Biochemist: The target is a DUF2922 domain-containing protein from Bacillota: MSKSLVMSFFNEQGKKTSIKVENVKEGITDLEVKNAMTAIIAKNVFTSKSGDLKSIDAAHILDSSTTELQVK

The starting antibody Fv, numbered sequentially along each chain, is: VH: QVQLVQSGAEVKKPGASVKVSCKASGYTFFLAEINWVRQAPGQGLEWMGWIMPYFGMTDYAQKVQGRVTMTADTSTSTAYMDLRSLRSDDTAVYYCARARFLDRGLIMDVWGQGTTVTVSS VL: DIVMTQTPLSLSVTPGQPASISCKSSQSIPPGSPSNNLYWYLQKPGQPPQLLIYEISNRFSGVPDRFSGSGSGTDFTLKISRVEAEDVGIYYCMQTHGSTATFGQGTKVEIK

Modelled complex:
């Protein structure tokens, strides 16, 4: 089982761009995520094909699980 | 309990390198940046740079540009500051600090205990 | 590079009296900027620095209301309305500009 954090932004051209962080721990807070997304925008170090990141769209946790099948 | 625990004191000769570690606990390490600040004996604070741990993105103060490398290991929640070509005026206490946004300000709200690096000629 | 100039570099204050510390930046801070801002830190003897004021005038959590920050452009001020023994230490202003930061040289506050 693994959790991923997906952070979605609007760029300069109004298009959505997402950053995914894999294998995140339990207990991530909304405030921690908002602060991180704000810092990502303020540092302005990402360059996308359609421009820099400008504002926060949304964020969510993607929860995945794997069930191993016995096929031997 | 947010904590930053730094590696122990180092004594180095001029020309050597030092690598200071900063182990974080009590918060989501990869989501906040780590800043490094040093203080020479009897002197003021000098900002050295920051790292965003997950992305490995960094920026450095002009004065140390070219001699410093900041890295992070998200699997161990540990940040590192590597300073090369040491000189006697690199003798200082080196602090790591967690930085995060509060409102529109980027605040350094939790600091490590400091690591003394002595460069003796 | 940005230069932050603090005055005075040292203050000796009678307990209960006010103190005022000036910080001048070589580069103006635009209002409302997410990457250009002004902060005040205190380093008590033998301790790491601690945040007092962020975004020019906002007190950080737990900071007493006798501390206040003000200013704009290149000129900023930290005031302590009534200095107490626990306020002894070195006060630093700090400016962020883009992705970098610069501290002032510090103002040592002592009790007479």
């Amino acid at each position: 089982m693994s959790k991923s954090l997906v952070m979605s932004f609007f760029n300069e051209q109004g298009k959505k761009t997402s950053i995914k962080v894999e294998n995140v721990k339990e207990g991530i807070t909304d405030l921690e995520v908002k602060n991180a997304m704000t810092a990502i925008i303020a540092k302005n170090v990402f360059t996308s094909k359609s421009g820099d990141l400008k504002s926060i769209d949304a964020a969510h946790i993607l929860d995945s699980s794997t069930t191993e099948l016995q096929v031997k | 309990q947010v904590q930053l625990v730094q590696s122990g004191a180092e004594v180095k000769k001029p020309g050597a390198s030092v690598k200071v570690s900063c182990k974080a606990s009590g918060y989501t390490f990869f989501l906040a940046e780590i800043n490094w600040v040093r203080q020479a004996p009897g002197q003021g604070l000098e900002w050295m740079g920051w790292i965003m741990p997950y992305f490995g993105m960094t920026d450095y103060a002009q004065k140390v540009q070219g001699r410093v490398t900041m890295t992070a290991d998200t699997s161990t929640s540990t940040a590192y500051m590597d300073l090369r070509s040491l000189r006697s005026d690199d003798t200082a206490v080196y602090y790591c600090a967690r930085a995060r946004f509060l409102d529109r300000g980027l605040i350094m709200d939790v600091w490590g205990q400091g690591t003394t690096v002595t460069v003796s000629s | 590079d940005i230069v932050m100039t603090q005055t005075p570099l040292s203050l000796s204050v009678t307990p209960g009296q006010p103190a005022s510390i000036s910080c001048k930046s070589s580069q103006s801070i635009p209002p409302g900027s997410p990457s250009n801002n002004l902060y005040w830190y205190l380093q008590k003897p033998g301790q790491p620095p601690q945040l007092l004021i962020y975004e020019i005038s906002n007190r950080f959590s737990g900071v007493p209301d006798r501390f206040s920050g003000s200013g704009s452009g290149t000129d900023f001020t930290l005031k302590i309305s009534r200095v107490e023994a626990e306020d002894v230490g070195i006060y630093y202003c700090m400016q962020t500009h883009g992705s970098t930061a610069t501290f002032g040289q510090g103002t040592k506050v002592e009790i007479k």

Structural biologist: Every structure and binding effect we discuss is predicted by computation, not measured.

Biochemist: What does heavy-chain F30->L do in CDR-H1?

Structural biologist: It scores level with the starting design, which remains our template. The phenylalanine rests against target V21, V24 and I28. Leucine is also hydrophobic, but its placement is uncertain.

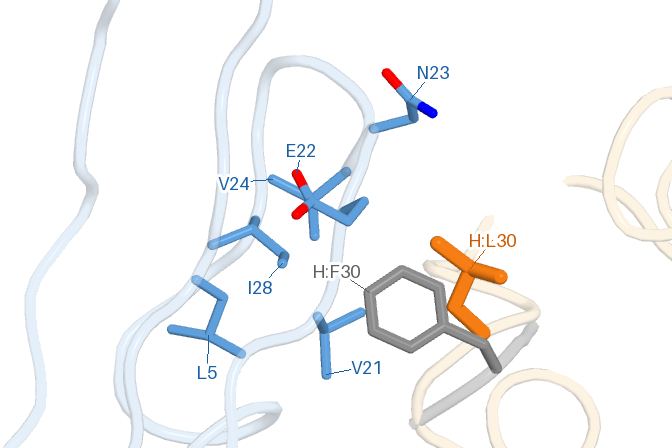
Heavy-chain F30->L, with the old side chain gray, the new one orange, and target residues including V21, V24 and I28 blue. Each close-up shows one of several predicted models, with close polar atoms joined by dashes; only those that persist from model to model count as bonds in the text.

Biochemist: And heavy-chain T28->D/W50->N?

Structural biologist: That is a poorer predicted binder. In the template, T28 hydrogen-bonds to target E32, while W50 in CDR-H2 covers target K43 and V45. The variant has no reliable pose. Charge repulsion or lost aromatic packing could be responsible.

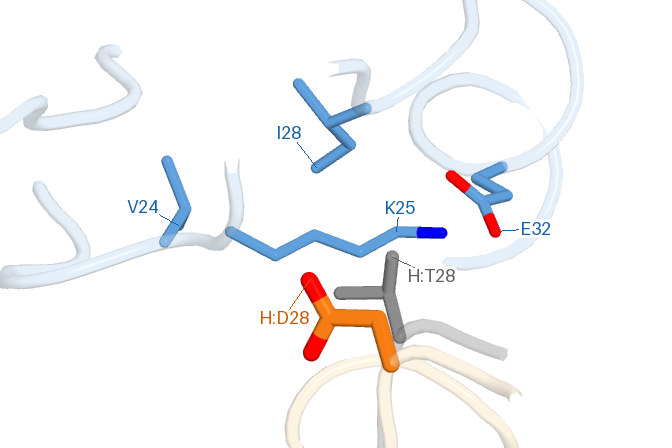
Heavy-chain T28->D beside target V24, K25, I28 and E32.

Biochemist: What about heavy-chain A32->S?

Structural biologist: The prediction hardly moves, and alanine stays. Neither residue makes a lasting target contact from this CDR-H1 position.

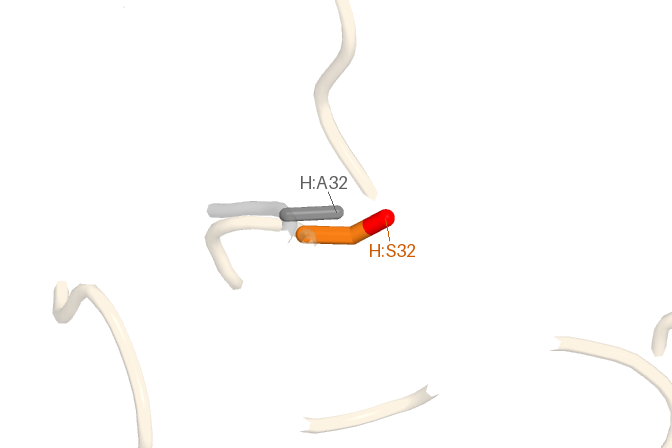
Heavy-chain A32->S, with no target residue near enough to draw.

Biochemist: How does light-chain S35->R fare in CDR-L1?

Structural biologist: It scores about the same and is not kept. Serine only grazes target A42. Arginine hydrogen-bonds to the backbone of target I41 and A42 and lies against A42 and N44, so extra contacts need not mean a better design.

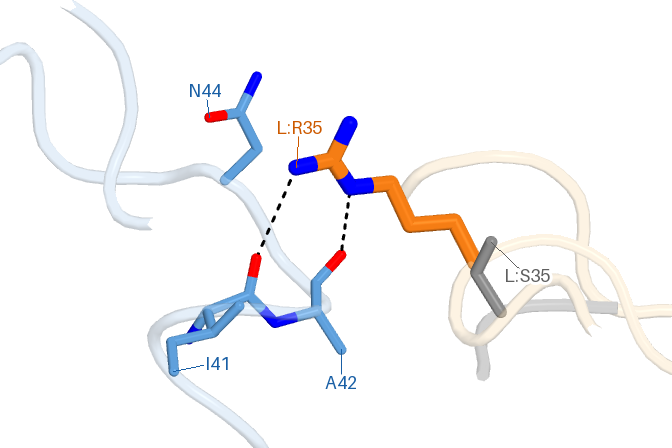
Light-chain S35->R with target I41, A42 and N44.

Biochemist: Back in CDR-H1, heavy-chain L31->V?

Structural biologist: Roughly a tie, so leucine stays. Leucine touches target E32, V33 and A36; valine trades V33 for I28. Other contacts shift both ways, perhaps cancelling out: heavy-chain L106 reaches target A39, for instance, while heavy-chain T28 loses its backbone hydrogen bond to target E32.

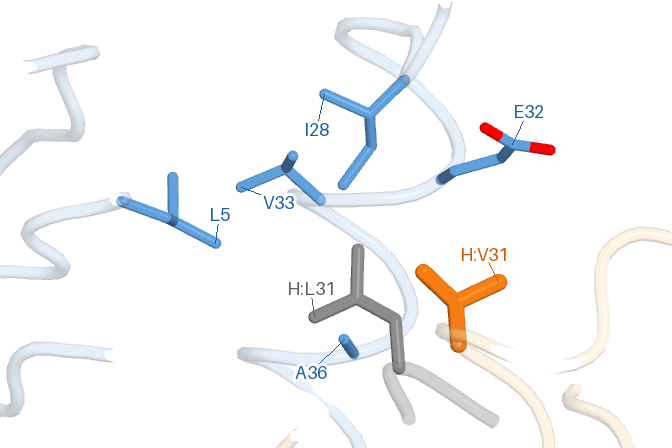
Heavy-chain L31->V among target I28, E32, V33 and A36.

Biochemist: What happens with heavy-chain Y54->L in CDR-H2?

Structural biologist: It scores far above the template and replaces it. Both side chains meet target V21. Heavy-chain F30 gains target L5, while heavy-chain M52 and M57 lose some packing. A compact aliphatic residue may fit better than a phenol here, but the contacts don't explain so large a gain.

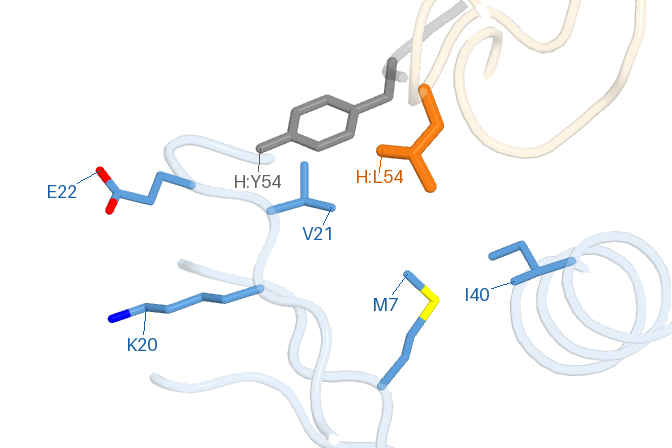
Heavy-chain Y54->L near target M7, V21 and I40.

Biochemist: From there, heavy-chain E33->D/W50->L?

Structural biologist: A much poorer predicted binder. Both original residues engage target K43, E33 through a salt bridge from CDR-H1 and W50 through packing. Shrinking both may leave that lysine unsupported, though the variant cannot be placed with confidence.

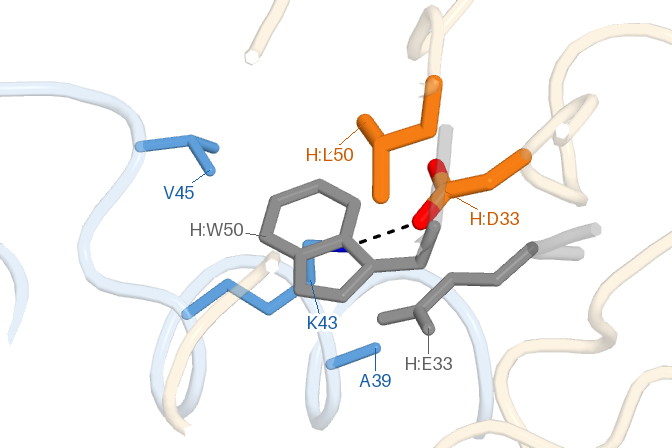
Heavy-chain E33->D/W50->L with target A39, K43 and V45.

Biochemist: And heavy-chain W50->Y?

Structural biologist: This step scores on a par with the template, which keeps tryptophan. Tyrosine still lies against target K43, suggesting that either ring can support the lysine's hydrocarbon stem.

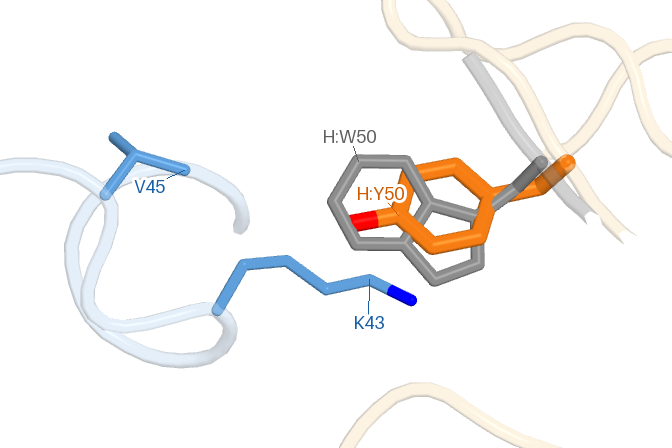
Heavy-chain W50->Y beside target K43 and V45.

Biochemist: In CDR-H3, what does heavy-chain F101->L give?

Structural biologist: It scores below the template. Phenylalanine spans T38, A39 and A42 on the target helix and makes a backbone hydrogen bond to N35. Leucine touches only N35 and T38 and loses that bond, so the ring's reach seems useful.

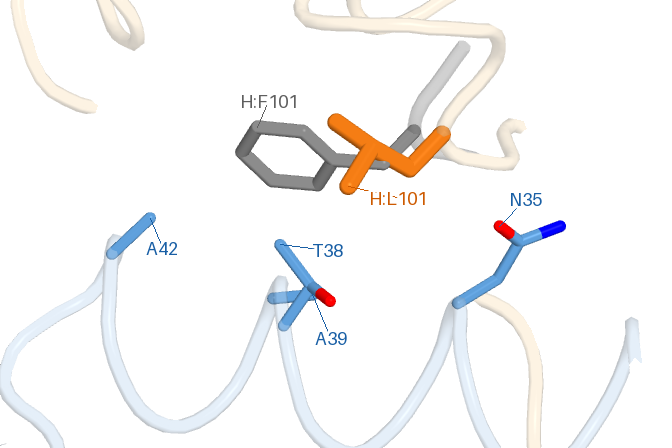
Heavy-chain F101->L along target N35, T38, A39 and A42.

Biochemist: How about light-chain S99->F in CDR-L3?

Structural biologist: That is a far better predicted binder and becomes the template. Serine scarcely reaches target K43, whereas phenylalanine presses against both A42 and K43. Heavy-chain E33 also gains packing with target K43, heavy-chain F101 with target N35, and light-chain P34 with target A42. The ring probably fills spare room at the helix's end.

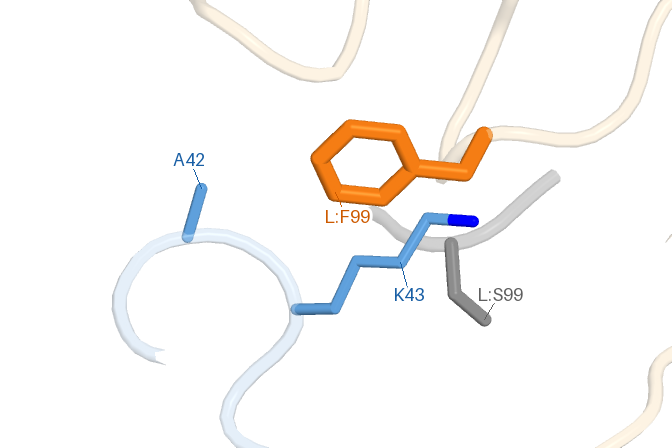
Light-chain S99->F with target A42 and K43.

Biochemist: What of heavy-chain L31->F/F101->V?

Structural biologist: The pair scores far below the new template. There, L31 nestles among target L5, E32, V33 and A36, and F101 follows the helix. Phenylalanine might crowd the first site and valine underfill the second, but no dependable pose shows it, and the mutations cannot be separated.

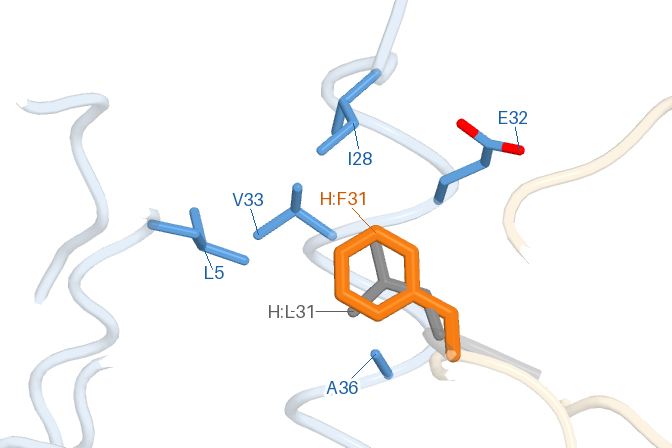
Heavy-chain L31->F among target L5, E32, V33 and A36.

Biochemist: And heavy-chain E33->D alone?

Structural biologist: Predicted binding is much poorer. Aspartate keeps the salt bridge to target K43 but loses glutamate's packing against it. Charge alone apparently isn't enough; the extra methylene seems to matter.

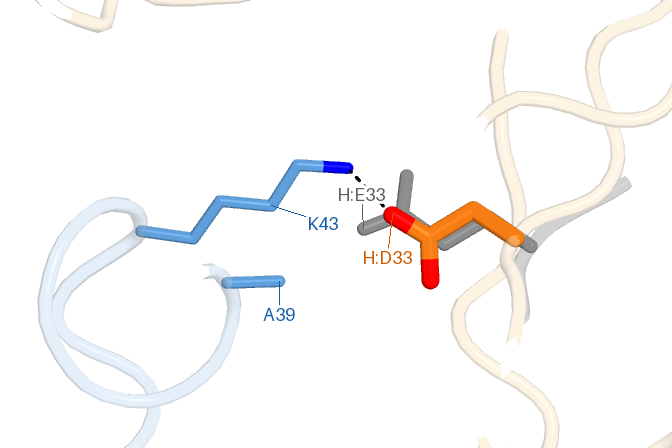
Heavy-chain E33->D near target A39 and K43.

Biochemist: What does heavy-chain M52->V do in CDR-H2?

Structural biologist: It falls far below the template. Methionine reaches target I40 and V45, while valine holds no steady contact. It is presumably too short for this hydrophobic patch.

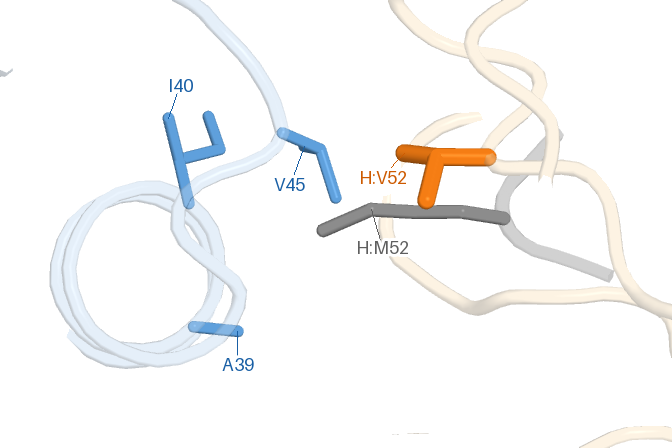
Heavy-chain M52->V with target A39, I40 and V45.

Biochemist: How does heavy-chain L31->V fare on this template?

Structural biologist: Here it makes a much poorer predicted binder. Valine retains target E32 and A36 but gives up L5 and V33, and heavy-chain T28 loses its hydrogen bonds to target E32. The same mutation is neutral in the starting design, where leucine doesn't reach L5, so its cost appears to depend on the surrounding interface.

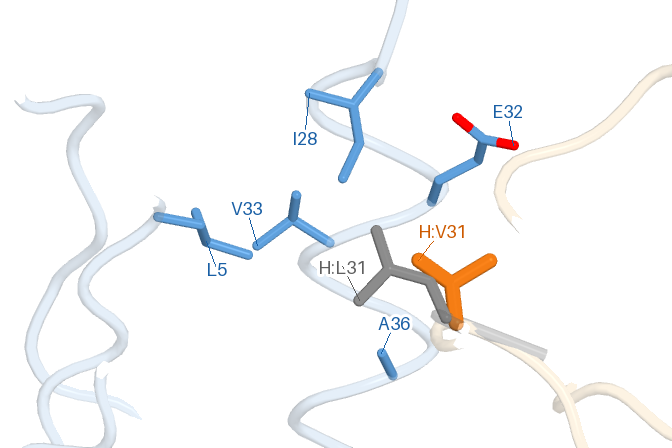
Heavy-chain L31->V beside target L5, E32, V33 and A36.

Biochemist: And heavy-chain E33->R?

Structural biologist: It scores far below the template. The acidic partner of target K43 becomes a positive residue, which would be expected to repel it, although the variant's pose is unresolved.

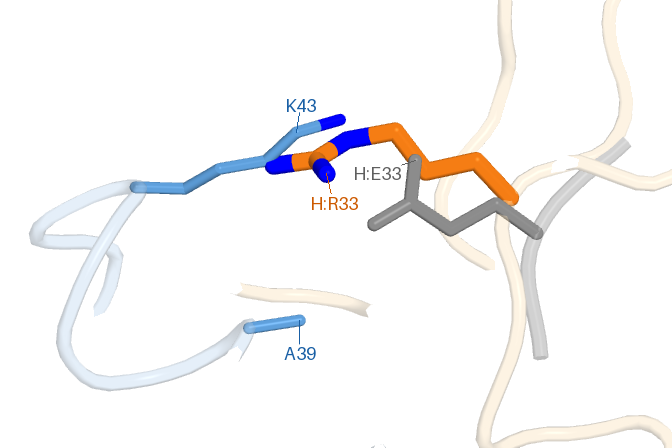
Heavy-chain E33->R, laid onto the earlier design's pose, with target A39 and K43.

Biochemist: What about heavy-chain T28->V/F101->L?

Structural biologist: The result is a far poorer predicted binder, with no trustworthy pose. T28 touches target I28 and hydrogen-bonds to E32, and valine lacks its hydroxyl. F101->L alone scores below an earlier template, so both mutations may contribute.

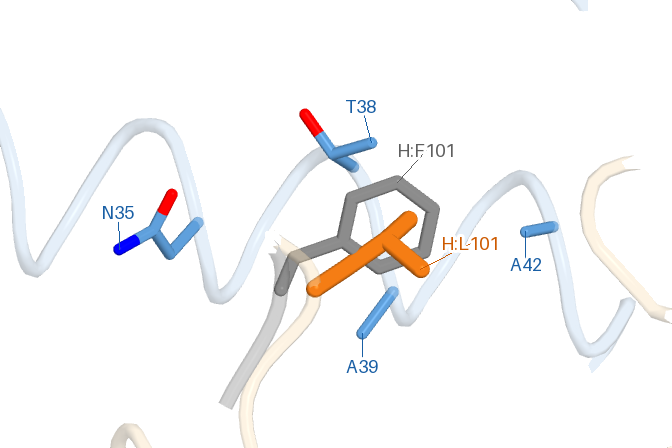
Heavy-chain F101->L near target N35, T38, A39 and A42.

Biochemist: And heavy-chain M52->F/M57->S, both in CDR-H2?

Structural biologist: This step scores above the template and is carried forward. F52 keeps target I40 and V45 and adds A39, S57 still touches V45, and heavy-chain F55 gains target F46. Fuller hydrophobic packing is a plausible reason, but neither mutation is tested alone.

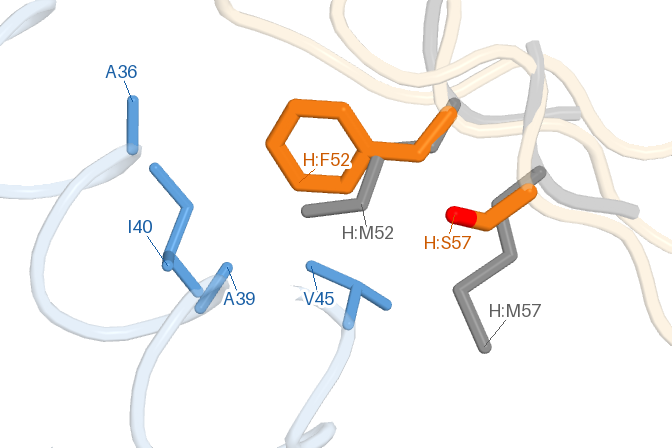
Heavy-chain M52->F/M57->S with target A36, A39, I40 and V45.

Biochemist: Which design comes out best overall?

Structural biologist: The one carrying heavy-chain M52->F/Y54->L/M57->S and light-chain S99->F. It scores far above the start, and its interface is confidently predicted. Its sequence is: VH: QVQLVQSGAEVKKPGASVKVSCKASGYTFFLAEINWVRQAPGQGLEWMGWIFPLFGSTDYAQKVQGRVTMTADTSTSTAYMDLRSLRSDDTAVYYCARARFLDRGLIMDVWGQGTTVTVSS VL: DIVMTQTPLSLSVTPGQPASISCKSSQSIPPGSPSNNLYWYLQKPGQPPQLLIYEISNRFSGVPDRFSGSGSGTDFTLKISRVEAEDVGIYYCMQTHGFTATFGQGTKVEIK

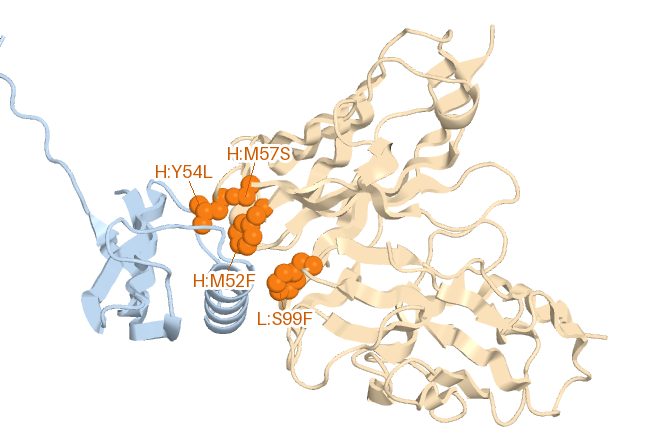
The whole final complex, with the target pale blue, the binder pale orange, and side chains that differ from the start as orange spheres.

Biochemist: So what does this target want from a binder?

Structural biologist: The predictions favor broad hydrophobic coverage around a well-packed salt bridge. At target K43, they favor glutamate at heavy-chain 33, tryptophan or tyrosine at heavy-chain 50, and phenylalanine at light-chain 99. Along the helix, they favor heavy-chain L31 and F101, with heavy-chain T28 hydrogen-bonding to target E32.

Against target V21, leucine is preferred to tyrosine at heavy-chain 54. The patch around target I40 and V45 suits a long or aromatic hydrophobic residue at heavy-chain 52, with phenylalanine favored in combination with heavy-chain S57.

Heavy-chain 30 and 32 and light-chain 35 tolerate the substitutions tried. What the predictions disfavor is shortening or reversing the charge of heavy-chain E33, shrinking heavy-chain 52 or 101, and trimming heavy-chain L31 once it reaches target L5.